Researcher: The target is a bacterial HEPN domain-containing protein: MMMDHSTEAAGASCPECGAPAVDGMTCSEQFGVVLAWEAHDPELAAEHFLTVACYNLQHPAQFTDEALGWLRAAVIDHLDSGRPVADIRRQAASGFQGKKRVLRKEADRQPVLRHWRMTIADVCLPDRPEGAAERVRAWAAAIRSEL

The starting design is a 94-residue minibinder: MFTIKHDGYQIKVIEVKNEEELKKIDAKKIAEDIVKGKVQVLIIHNFDDEEELEELKEKLKEAVKEKKEKGYDGYPKIERVKNIIVVQSPLFFI

Computed backbone of the complex, before any changes:
Amino acid sequence: MMMDHSTEAAGASCPECGAPAVDGMTCSEQFGVVLAWEAHDPELAAEHFLTVACYNLQHPAQFTDEALGWLRAAVIDHLDSGRPVADIRRQAASGFQGKKRVLRKEADRQPVLRHWRMTIADVCLPDRPEGAAERVRAWAAAIRSEL
Amino acid sequence: MFTIKHDGYQIKVIEVKNEEELKKIDAKKIAEDIVKGKVQVLIIHNFDDEEELEELKEKLKEAVKEKKEKGYDGYPKIERVKNIIVVQSPLFFI
């Protein structure tokens, strides 16, 4: 019997975002499933910026403080002021080239659990891709209220 | 295979219907496309062969590693979930 599996059963959740494991899927795997759903759901694909931004804001350990600060500000500008995603991406392309401005060295990554109202687990409902775009928008609103 | 374009990014979708199509997937060519920025997210579907999809995932990781040895600076995220392989470039942290 493996005690790591008892940790999964007793609180099988991401040590960073708190999302529970669902159907044996970690939060990273759930994120991948939602990205795959975009292939056949144009409304969900239109929310791709928010899907990625929400996930990354809830997994800060891998990113530099500069990248996180920029991402937080970009999400706020988009949600509060309607700044177009194309403008945000153009600005990111000019400011963030290469890994060392975006990604923290692996040795420096210190996952710290934060409790959020919504996580990827509230979007990646088992076998229910319908309505995912609405759930992404709700996820973004929940994150915005906690920023 | 089809491409979804939105807000200046591309999702390249490769749908695999059977084992014969899966075996024809060229991991080195896909890695080349990822490095050149032609494929931002790659989704590969196979209905019945998780073991061969896991092997393909590892071939993709190795192909990207070879590109890193030649100067590629990106960190594509390559994950397999059931019948899907998803590739996401770090350039899409937003």
């Amino acid at each position: 019997m493996m005690m790591d599996h008892s940790t999964e059963a007793a609180g099988a959740s991401c040590p960073e975002c708190g999302a529970p494991a669902v159907d044996g899927m970690t939060c990273s795997e759930q994120f991948g499933v939602v990205l795959a759903w975009e292939a056949h759901d144009p409304e969900l694909a239109a929310e791709h910026f928010l899907t990625v931004a929400c996930y990354n804001l809830q997994h800060p350990a891998q990113f530099t403080d500069e990248a996180l600060g920029w991402l937080r500000a970009a999400v706020i500008d988009h949600l509060d002021s309607g700044r177009p995603v194309a403008d945000i991406r153009r600005q990111a392309a000019s400011g963030f080239q290469g890994k060392k401005r975006v990604l923290r060295k692996e040795a420096d990554r210190q996952p710290v659990l934060r409790h959020w109202r919504m996580t990827i687990a509230d979007v990646c409902l088992p076998d229910r891709p319908e309505g995912a775009a609405e759930r992404v928008r709700a996820w973004a609103a929940a994150i915005r209220s906690e920023l | 295979m089809f491409t979804i374009k939105h807000d200046g990014y591309q999702i390249k979708v490769i749908e695999v219907k059977n084992e014969e199509e899966l075996k024809k997937i060229d991991a080195k060519k896909i890695a080349e496309d990822i490095v050149k920025g032609k494929v931002q997210v790659l989704i590969i579907h196979n209905f019945d062969d998780e073991e061969e999809l896991e092997e393909l995932k590892e071939k993709l990781k190795e192909a990207v590693k070879e590109k890193k040895e030649k100067g590629y600076d990106g960190y594509p995220k390559i994950e397999r979930v059931k019948n899907i392989i998803v590739v996401q470039s770090p350039l899409f942290f937003i």

Where does it sit?

Modeller: Every structure and binding outcome here is computed, not measured. The binder's strands lie across a helical surface that includes target Leu35, Ala36 and Ala39. Its tail, ending in Phe92, Phe93 and Ile94, reaches a largely hydrophobic pocket around target Phe49, Trp70 and Leu71, bordered by Asn56 and Arg89.

Researcher: Should the binder edits Lys77His and Glu79Leu go into the affinity-maturation round?

Modeller: Optional; predicted binding seems unaffected. Position 77, on the fourth strand, trades a hydrogen bond with target Ser28 for one with Gln62, while binder Leu79 only grazes the surface. That looks like an even exchange, and the starting design remains the current lead.

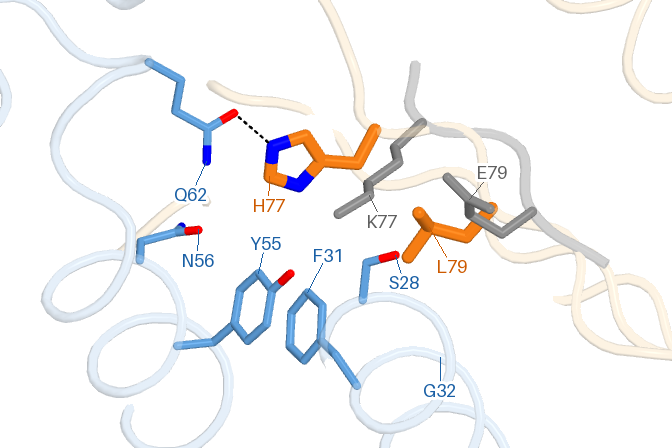
Lys77His and Glu79Leu near target Ser28, Phe31 and Gln62, with old side chains gray, new ones orange and target residues blue. Here and below, any dashes link polar atoms that lie close in one sampled model; a bond that most other predictions lack is treated as absent in the text.

Researcher: Would I regret ordering Gln40Phe, Phe92Pro and Ile94Gly?

Modeller: No, predicted binding improves. The pose shifts, and binder Pro92 takes over Phe93's backbone hydrogen bond to target Asn56 and its contact with Phe63. Binder Phe93 moves against target Phe49 and Ala92, replacing the lost isoleucine, while the Gly94 backbone bonds to target Arg89. Rigid proline and small glycine may help seat the ring between them. Binder Phe40, on the third strand, makes no lasting contact, though no edit is isolated. All three carry forward into the current lead.

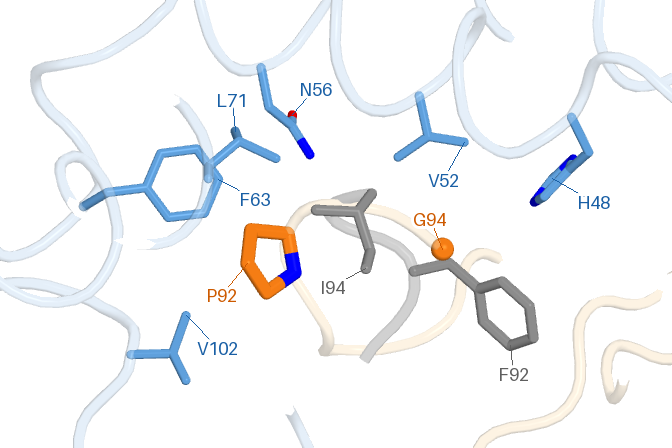
Ile94Gly and Phe92Pro near target Asn56, Phe63 and Val102, with the old binder laid onto the new pose.

Researcher: Would you expect Phe2Tyr, Tyr9Val and Glu15Ile to loosen the binder's hold?

Modeller: Yes, it is predicted to loosen greatly. In the current lead, second-strand Tyr9 rests against target His48 and Arg89, Glu15 hydrogen-bonds to target His40, and first-strand Phe2 skims target Ala39 and His40. Losing the ring at 9 and the carboxylate at 15 could matter, but this mutant cannot be placed reliably, so its contacts are unknown.

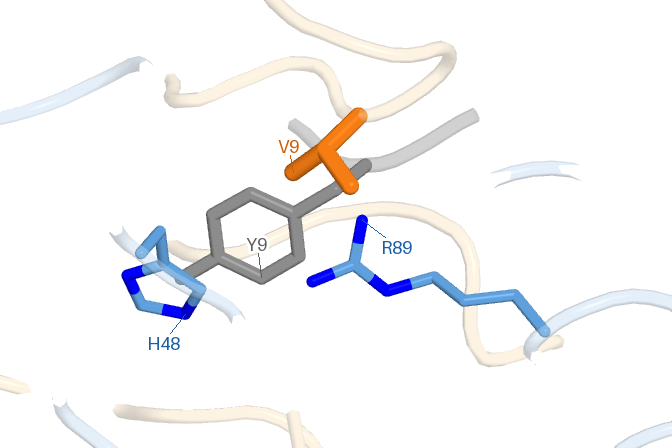
Tyr9Val with target His48 and Arg89.

Researcher: Is Asp7Ile with Tyr9Gln expected to be affinity-enhancing or affinity-reducing?

Modeller: Expected to be reducing. Loop position 7 leaves target Val85 for Ala39 and Ala45, and binder Gln9 gives up tyrosine's packing against target His48 and Arg89. As the pose shifts, binder Ile4 and His6 also lose contacts, suggesting this edge of the sheet is less well seated.

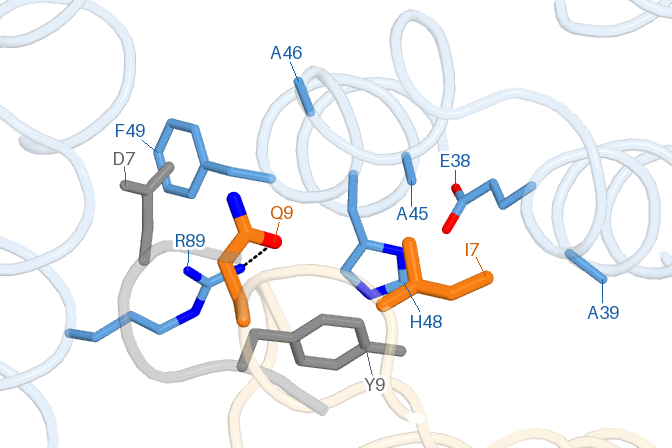
Tyr9Gln and Asp7Ile near target Ala39, Ala45, His48 and Arg89.

Researcher: Should Tyr9Phe, Lys77Leu and Phe93Arg go into affinity maturation?

Modeller: No; they seem to undermine predicted binding severely. Binder Phe9 keeps tyrosine's partners, and Leu77 exchanges a hydrogen bond to target Gln62 for contact with Phe31. Binder Arg93 loses target Phe49, Trp70 and Leu71, the pose shifts, and the tail's backbone bonds go. A charged side chain suits that pocket poorly, making it the likeliest cause.

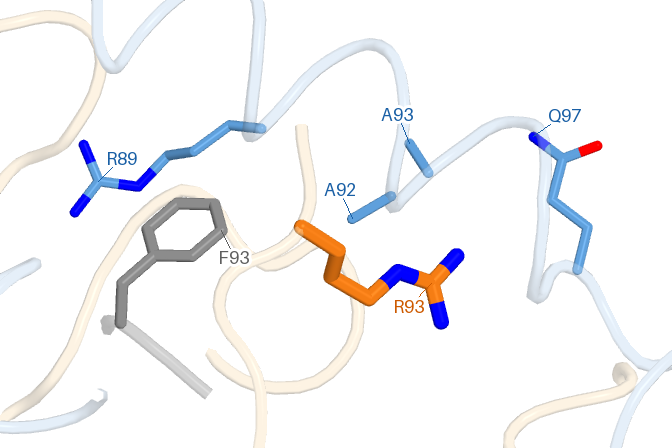
Phe93Arg near target Ala92 and Ala93, with the old binder laid onto the new pose.

Researcher: Is a mutant with Asp7Glu, Glu15Leu and Glu79Arg something I'd regret ordering?

Modeller: Probably; computed binding gets worse. Binder Glu7 adds hydrogen bonds to the backbone of target Val85 and Ala86, and Arg79 bonds to target Ser28 while reaching Phe31. Binder Leu15, however, cannot keep the bond to target His40. That loss may outweigh the gains, but the contacts don't settle it.

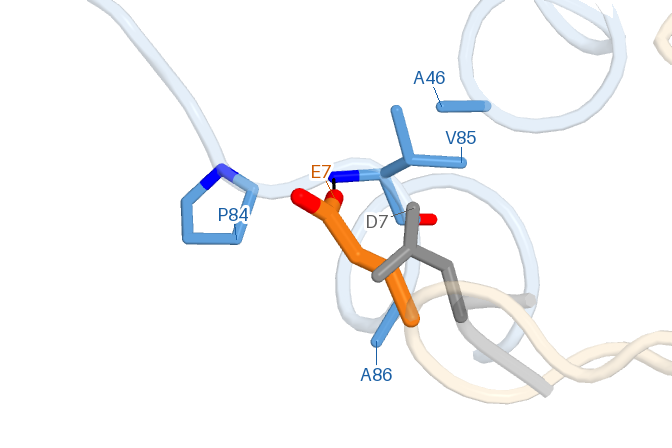
Asp7Glu beside target Val85 and Ala86.

Researcher: Would Phe2Tyr and Ile11Gln loosen the hold?

Modeller: No, the modelled hold is about the same. Position 2 still skims target Ala39 and His40, and position 11, on the second strand, still brushes target Glu38. Such marginal contacts may explain why added polarity is tolerated. Neither edit is kept.

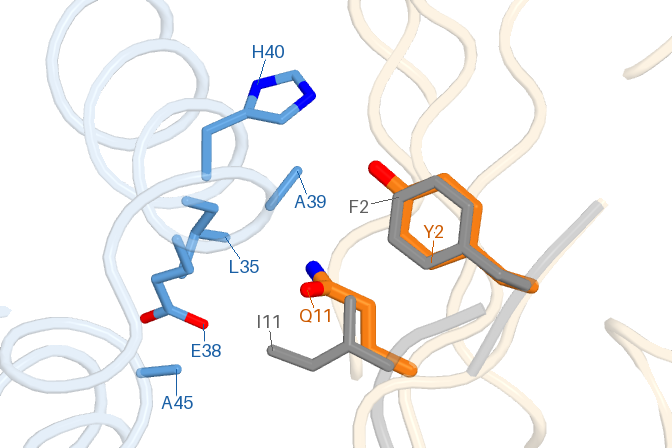
Ile11Gln and Phe2Tyr near target Leu35, Glu38, Ala39 and His40.

Researcher: Would His6Asp, Pro92Phe and Gly94Ile enhance or reduce affinity?

Modeller: They are expected to reduce it. First-strand Asp6 swaps packing against target Ala45 and Ala46 for a salt bridge with Arg89. The tail reverts: binder Ile94 reclaims the pocket, and Phe93 returns to target Asn56, Phe63 and Phe96. This fits a preference for phenylalanine beside target Phe49, although His6Asp could contribute.

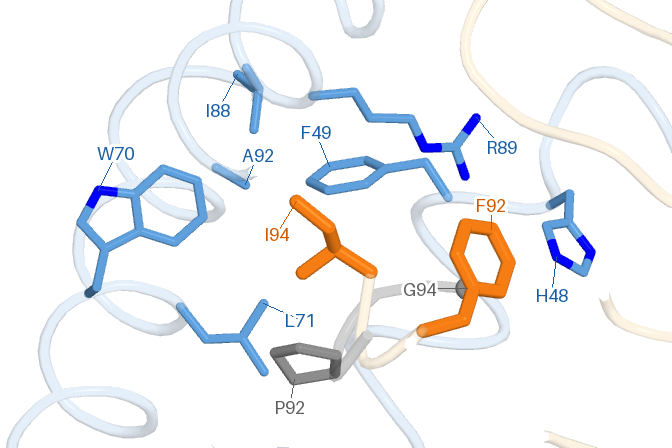
Gly94Ile and Pro92Phe near target His48, Phe49, Trp70 and Leu71.

Researcher: Do Val13Thr and Gly94Ala belong in the maturation round?

Modeller: No; they are predicted to undermine binding. On the second strand, the more polar Thr13 retains little of valine's contact with target Ala39. Binder Ala94 loses the backbone bond to target Arg89, and the pose shifts. The tail may have little room for a methyl group, but either edit could be responsible.

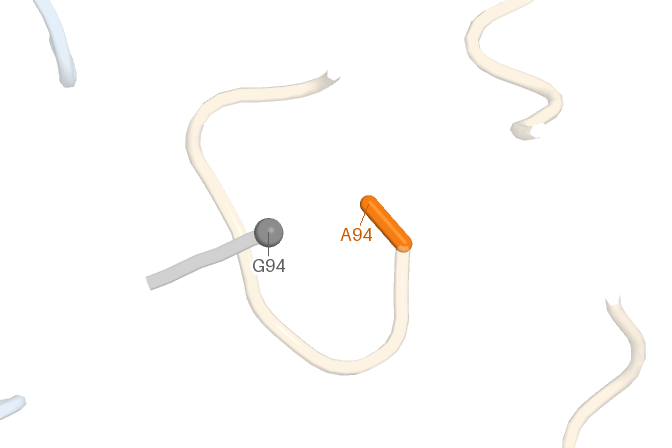
Gly94Ala, with the old binder laid onto the new pose and no target residue close enough to draw.

Researcher: Would I regret ordering Val13Leu with Val81Tyr?

Modeller: Probably; predicted binding gets much worse. Binder Leu13 still meets target Ala39, and fourth-strand Tyr81 extends from target Glu29 to Ser28 and Gly32 as well. The contacts don't explain the drop; perhaps bulkier side chains keep the sheet from lying snugly against the helix.

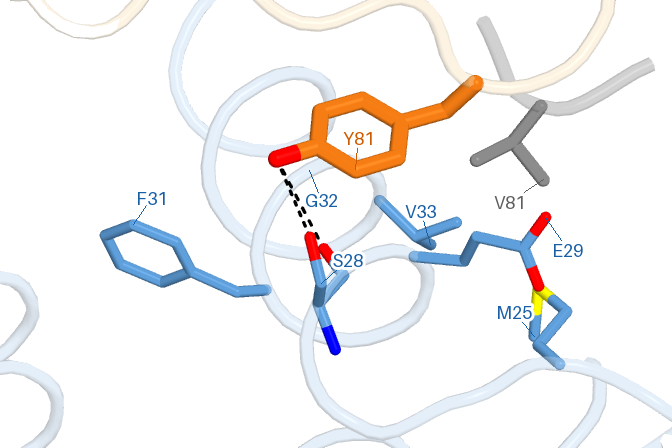
Val81Tyr near target Ser28, Glu29 and Gly32.

Researcher: Would you expect Phe40Asn, Asp73Asn and Ile84Arg to loosen the hold?

Modeller: No, they are predicted to tighten it. Loop position 73, previously without a stable partner, now hydrogen-bonds to the backbone of target Lys100 and Val102. Unlike aspartate, asparagine can donate hydrogen bonds, which plausibly helps. Binder Asn40 just brushes target Arg89, fifth-strand Arg84 keeps little of isoleucine's contact with target Ala36, and binder Gly94 loses its backbone bond. Credit belongs to the set, and all three enter the current lead.

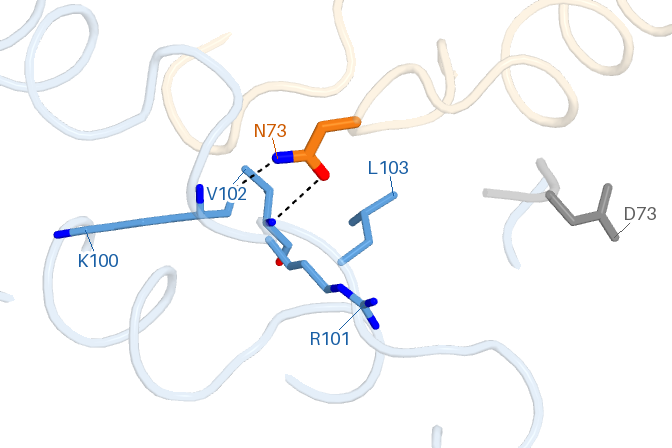
Asp73Asn beside target Lys100, Arg101 and Val102, with the old binder laid onto the new pose.

Researcher: Are Glu55Lys and Leu91Asp expected to be affinity-enhancing or affinity-reducing?

Modeller: Expected to be enhancing. Position 55, on the binder's third helix, has no lasting target contact either way, and loop position 91 only grazes target Asn56 before and after. Elsewhere, binder Asp7 gains a backbone hydrogen bond to target Arg89, and Tyr9 reaches target Val85. The edited residues' contacts don't explain the gain, which may be indirect. Both edits join the current lead.

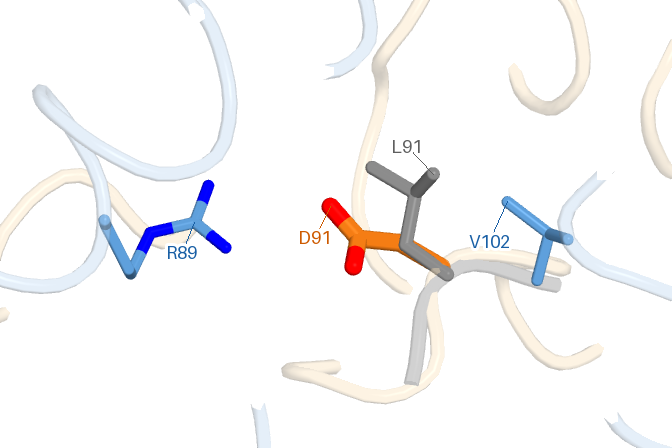
Leu91Asp with target Arg89 and Val102.

Researcher: Should Asn73Asp, Asp91Phe and Pro92Phe go into affinity maturation?

Modeller: No; modelled binding falls sharply. Binder Phe91 scarcely meets the target, while Phe92 spreads onto target Trp70, Leu71 and Phe96. But binder Phe93 loses target Leu71, and Asp73 loses the bonds to the target's Lys100 and Val102 backbone. Neighbouring rings may compete for the pocket just as the loop lets go.

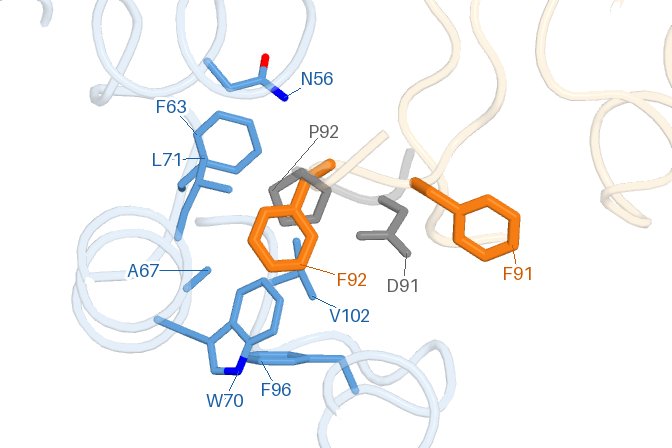
Pro92Phe and Asp91Phe near target Asn56, Phe63, Trp70 and Leu71.

Researcher: Binding-wise, would I regret Phe2Tyr, Ile11Gln and Val87Ile?

Modeller: Probably; predicted binding gets worse. Binder Gln11 replaces packing against target His48 with hydrogen bonds to it and Glu38, but binder Asp7 loses its bond to target Arg89. Binder Tyr2 stays peripheral, and fifth-strand position 87 still lacks a stable partner. The first two edits looked neutral earlier, but on a different lead, so Val87Ile can't be singled out.

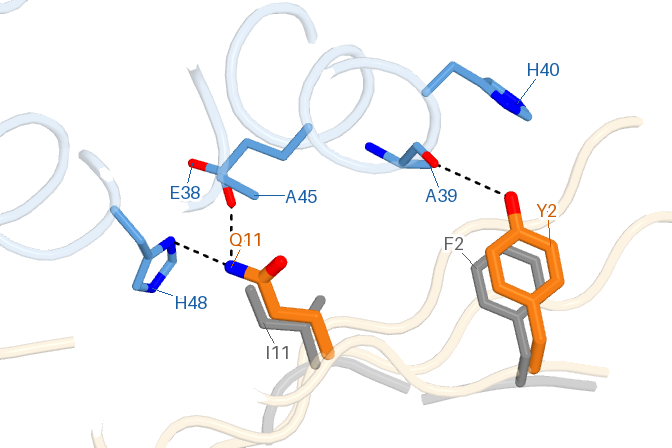
Ile11Gln and Phe2Tyr near target Glu38, His40 and His48.

Researcher: Would Asp7Leu, Tyr9Arg and Ile11Val loosen the hold?

Modeller: Yes, the predicted hold loosens greatly. Binder Val11 keeps target His48, but Leu7 leaves target Val85, and the backbone bonds from positions 7 and 8 to target Arg89 disappear. Binder Arg9 gives up most of tyrosine's packing and puts a positive charge beside that same arginine, probably repelling it.

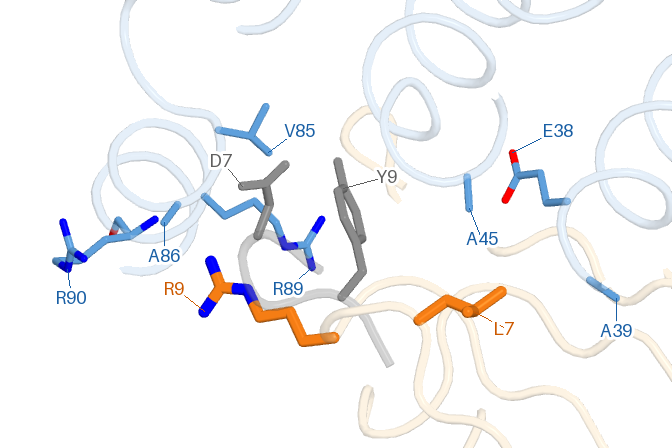
Tyr9Arg and Asp7Leu near target Glu38, Ala39, Val85 and Arg89.

Researcher: Would Glu15Gln, Asp91Pro and Phe93Val be enhancing or reducing?

Modeller: They are expected to be strongly reducing. Binder Val93 retains target Phe49, Trp70 and Ala92 but no longer reaches Leu71, Ala74 or Ile88, suggesting that the pocket needs size as well as hydrophobicity. The pose shifts, binder Pro91 meets target Phe63, and binder Gln15 loses the bond to target His40, which may add to the cost.

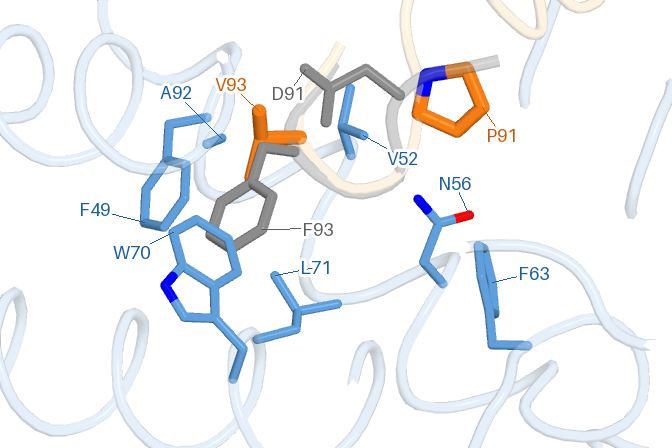
Phe93Val and Asp91Pro near target Phe49, Phe63, Trp70 and Leu71.

Researcher: Should Leu42Ala, Tyr75Arg and Gln88Asn go into the maturation round?

Modeller: No; they seem to undermine computed binding badly. Shortening the strand residues costs packing: position 42 loses target Ala36, and position 88 loses target Phe31. Loop residue Arg75 gains a salt bridge with target Glu106, but forfeits tyrosine's contact with target Leu103 and its hydrogen bond to Arg109, which now faces a like charge. Each could contribute.

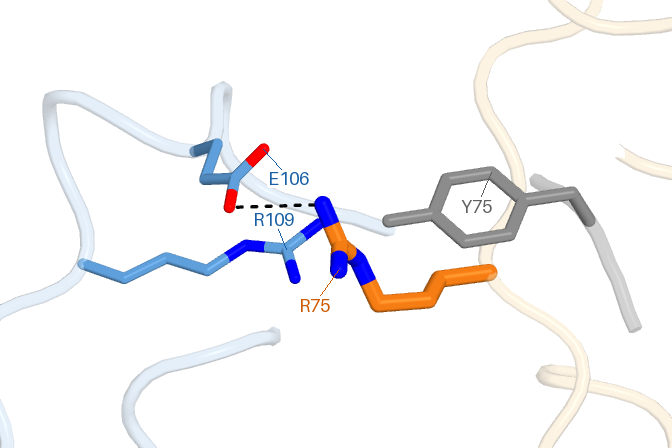
Tyr75Arg near target Glu106 and Arg109, with the old binder laid onto the new pose.

Researcher: Is Ile4Val with Asn40Tyr something I'd regret ordering?

Modeller: Probably; predicted binding gets far worse. The shorter Val4, on the first strand, hardly reaches target Ala39. Binder Asn40 hydrogen-bonds to target His48 in the current lead, whereas Tyr40 only rests against it, and binder Gly8 loses its bond to target Arg89. Both positions may need a precise fit, though their effects aren't separated.

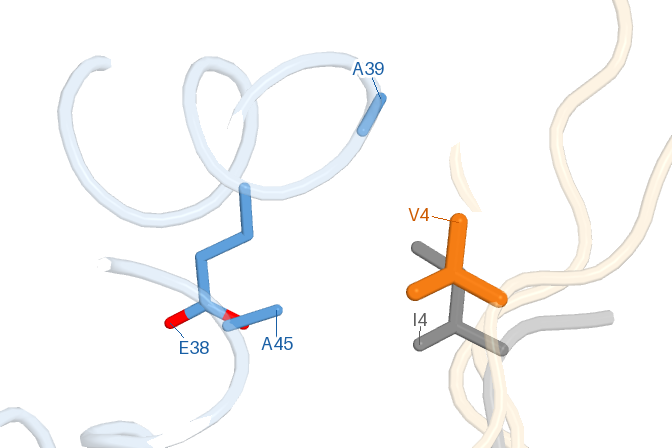
Ile4Val near target Glu38, Ala39 and Ala45.

Researcher: Which design comes out best overall?

Modeller: The lead that gains Glu55Lys and Leu91Asp. Relative to the start it also carries Gln40Asn, Asp73Asn, Ile84Arg, Phe92Pro and Ile94Gly. It is predicted to bind far better than the start, with a confidently modelled interface.

Its sequence is: MFTIKHDGYQIKVIEVKNEEELKKIDAKKIAEDIVKGKVNVLIIHNFDDEEELEKLKEKLKEAVKEKKEKGYNGYPKIERVKNRIVVQSPDPFG

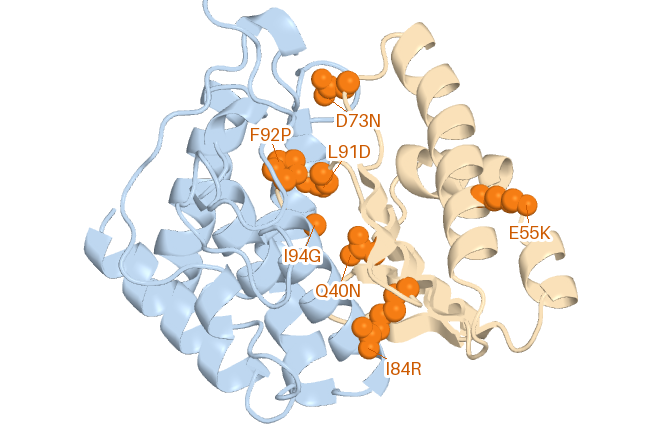
The final complex, with the target pale blue, the binder pale orange and side chains that differ from the start as orange spheres.

Researcher: What does this target want from a binder?

Modeller: The edits come in groups, so each preference is an inference. The predictions favor a large hydrophobic ring at binder position 93, filling the pocket at target Phe49, Trp70 and Leu71, with proline before it and glycine after. They favor binder Tyr9 against target His48 and Arg89, and closely fitting aliphatic side chains at 4, 13, 42, 81 and 86 along the target's helical face.

Around that core, they favor hydrogen bonding: the backbone of binder Asp7 and Gly8 to target Arg89, Glu15 to target His40, Asn40 to target His48, Asn73 to the target's loop backbone, and Tyr75 to target Arg109. They argue against a charged or smaller residue at 93, extra bulk at 13 and 81 together, trimming the strand residues that reach the helix, and positive charge beside target Arg89 or Arg109.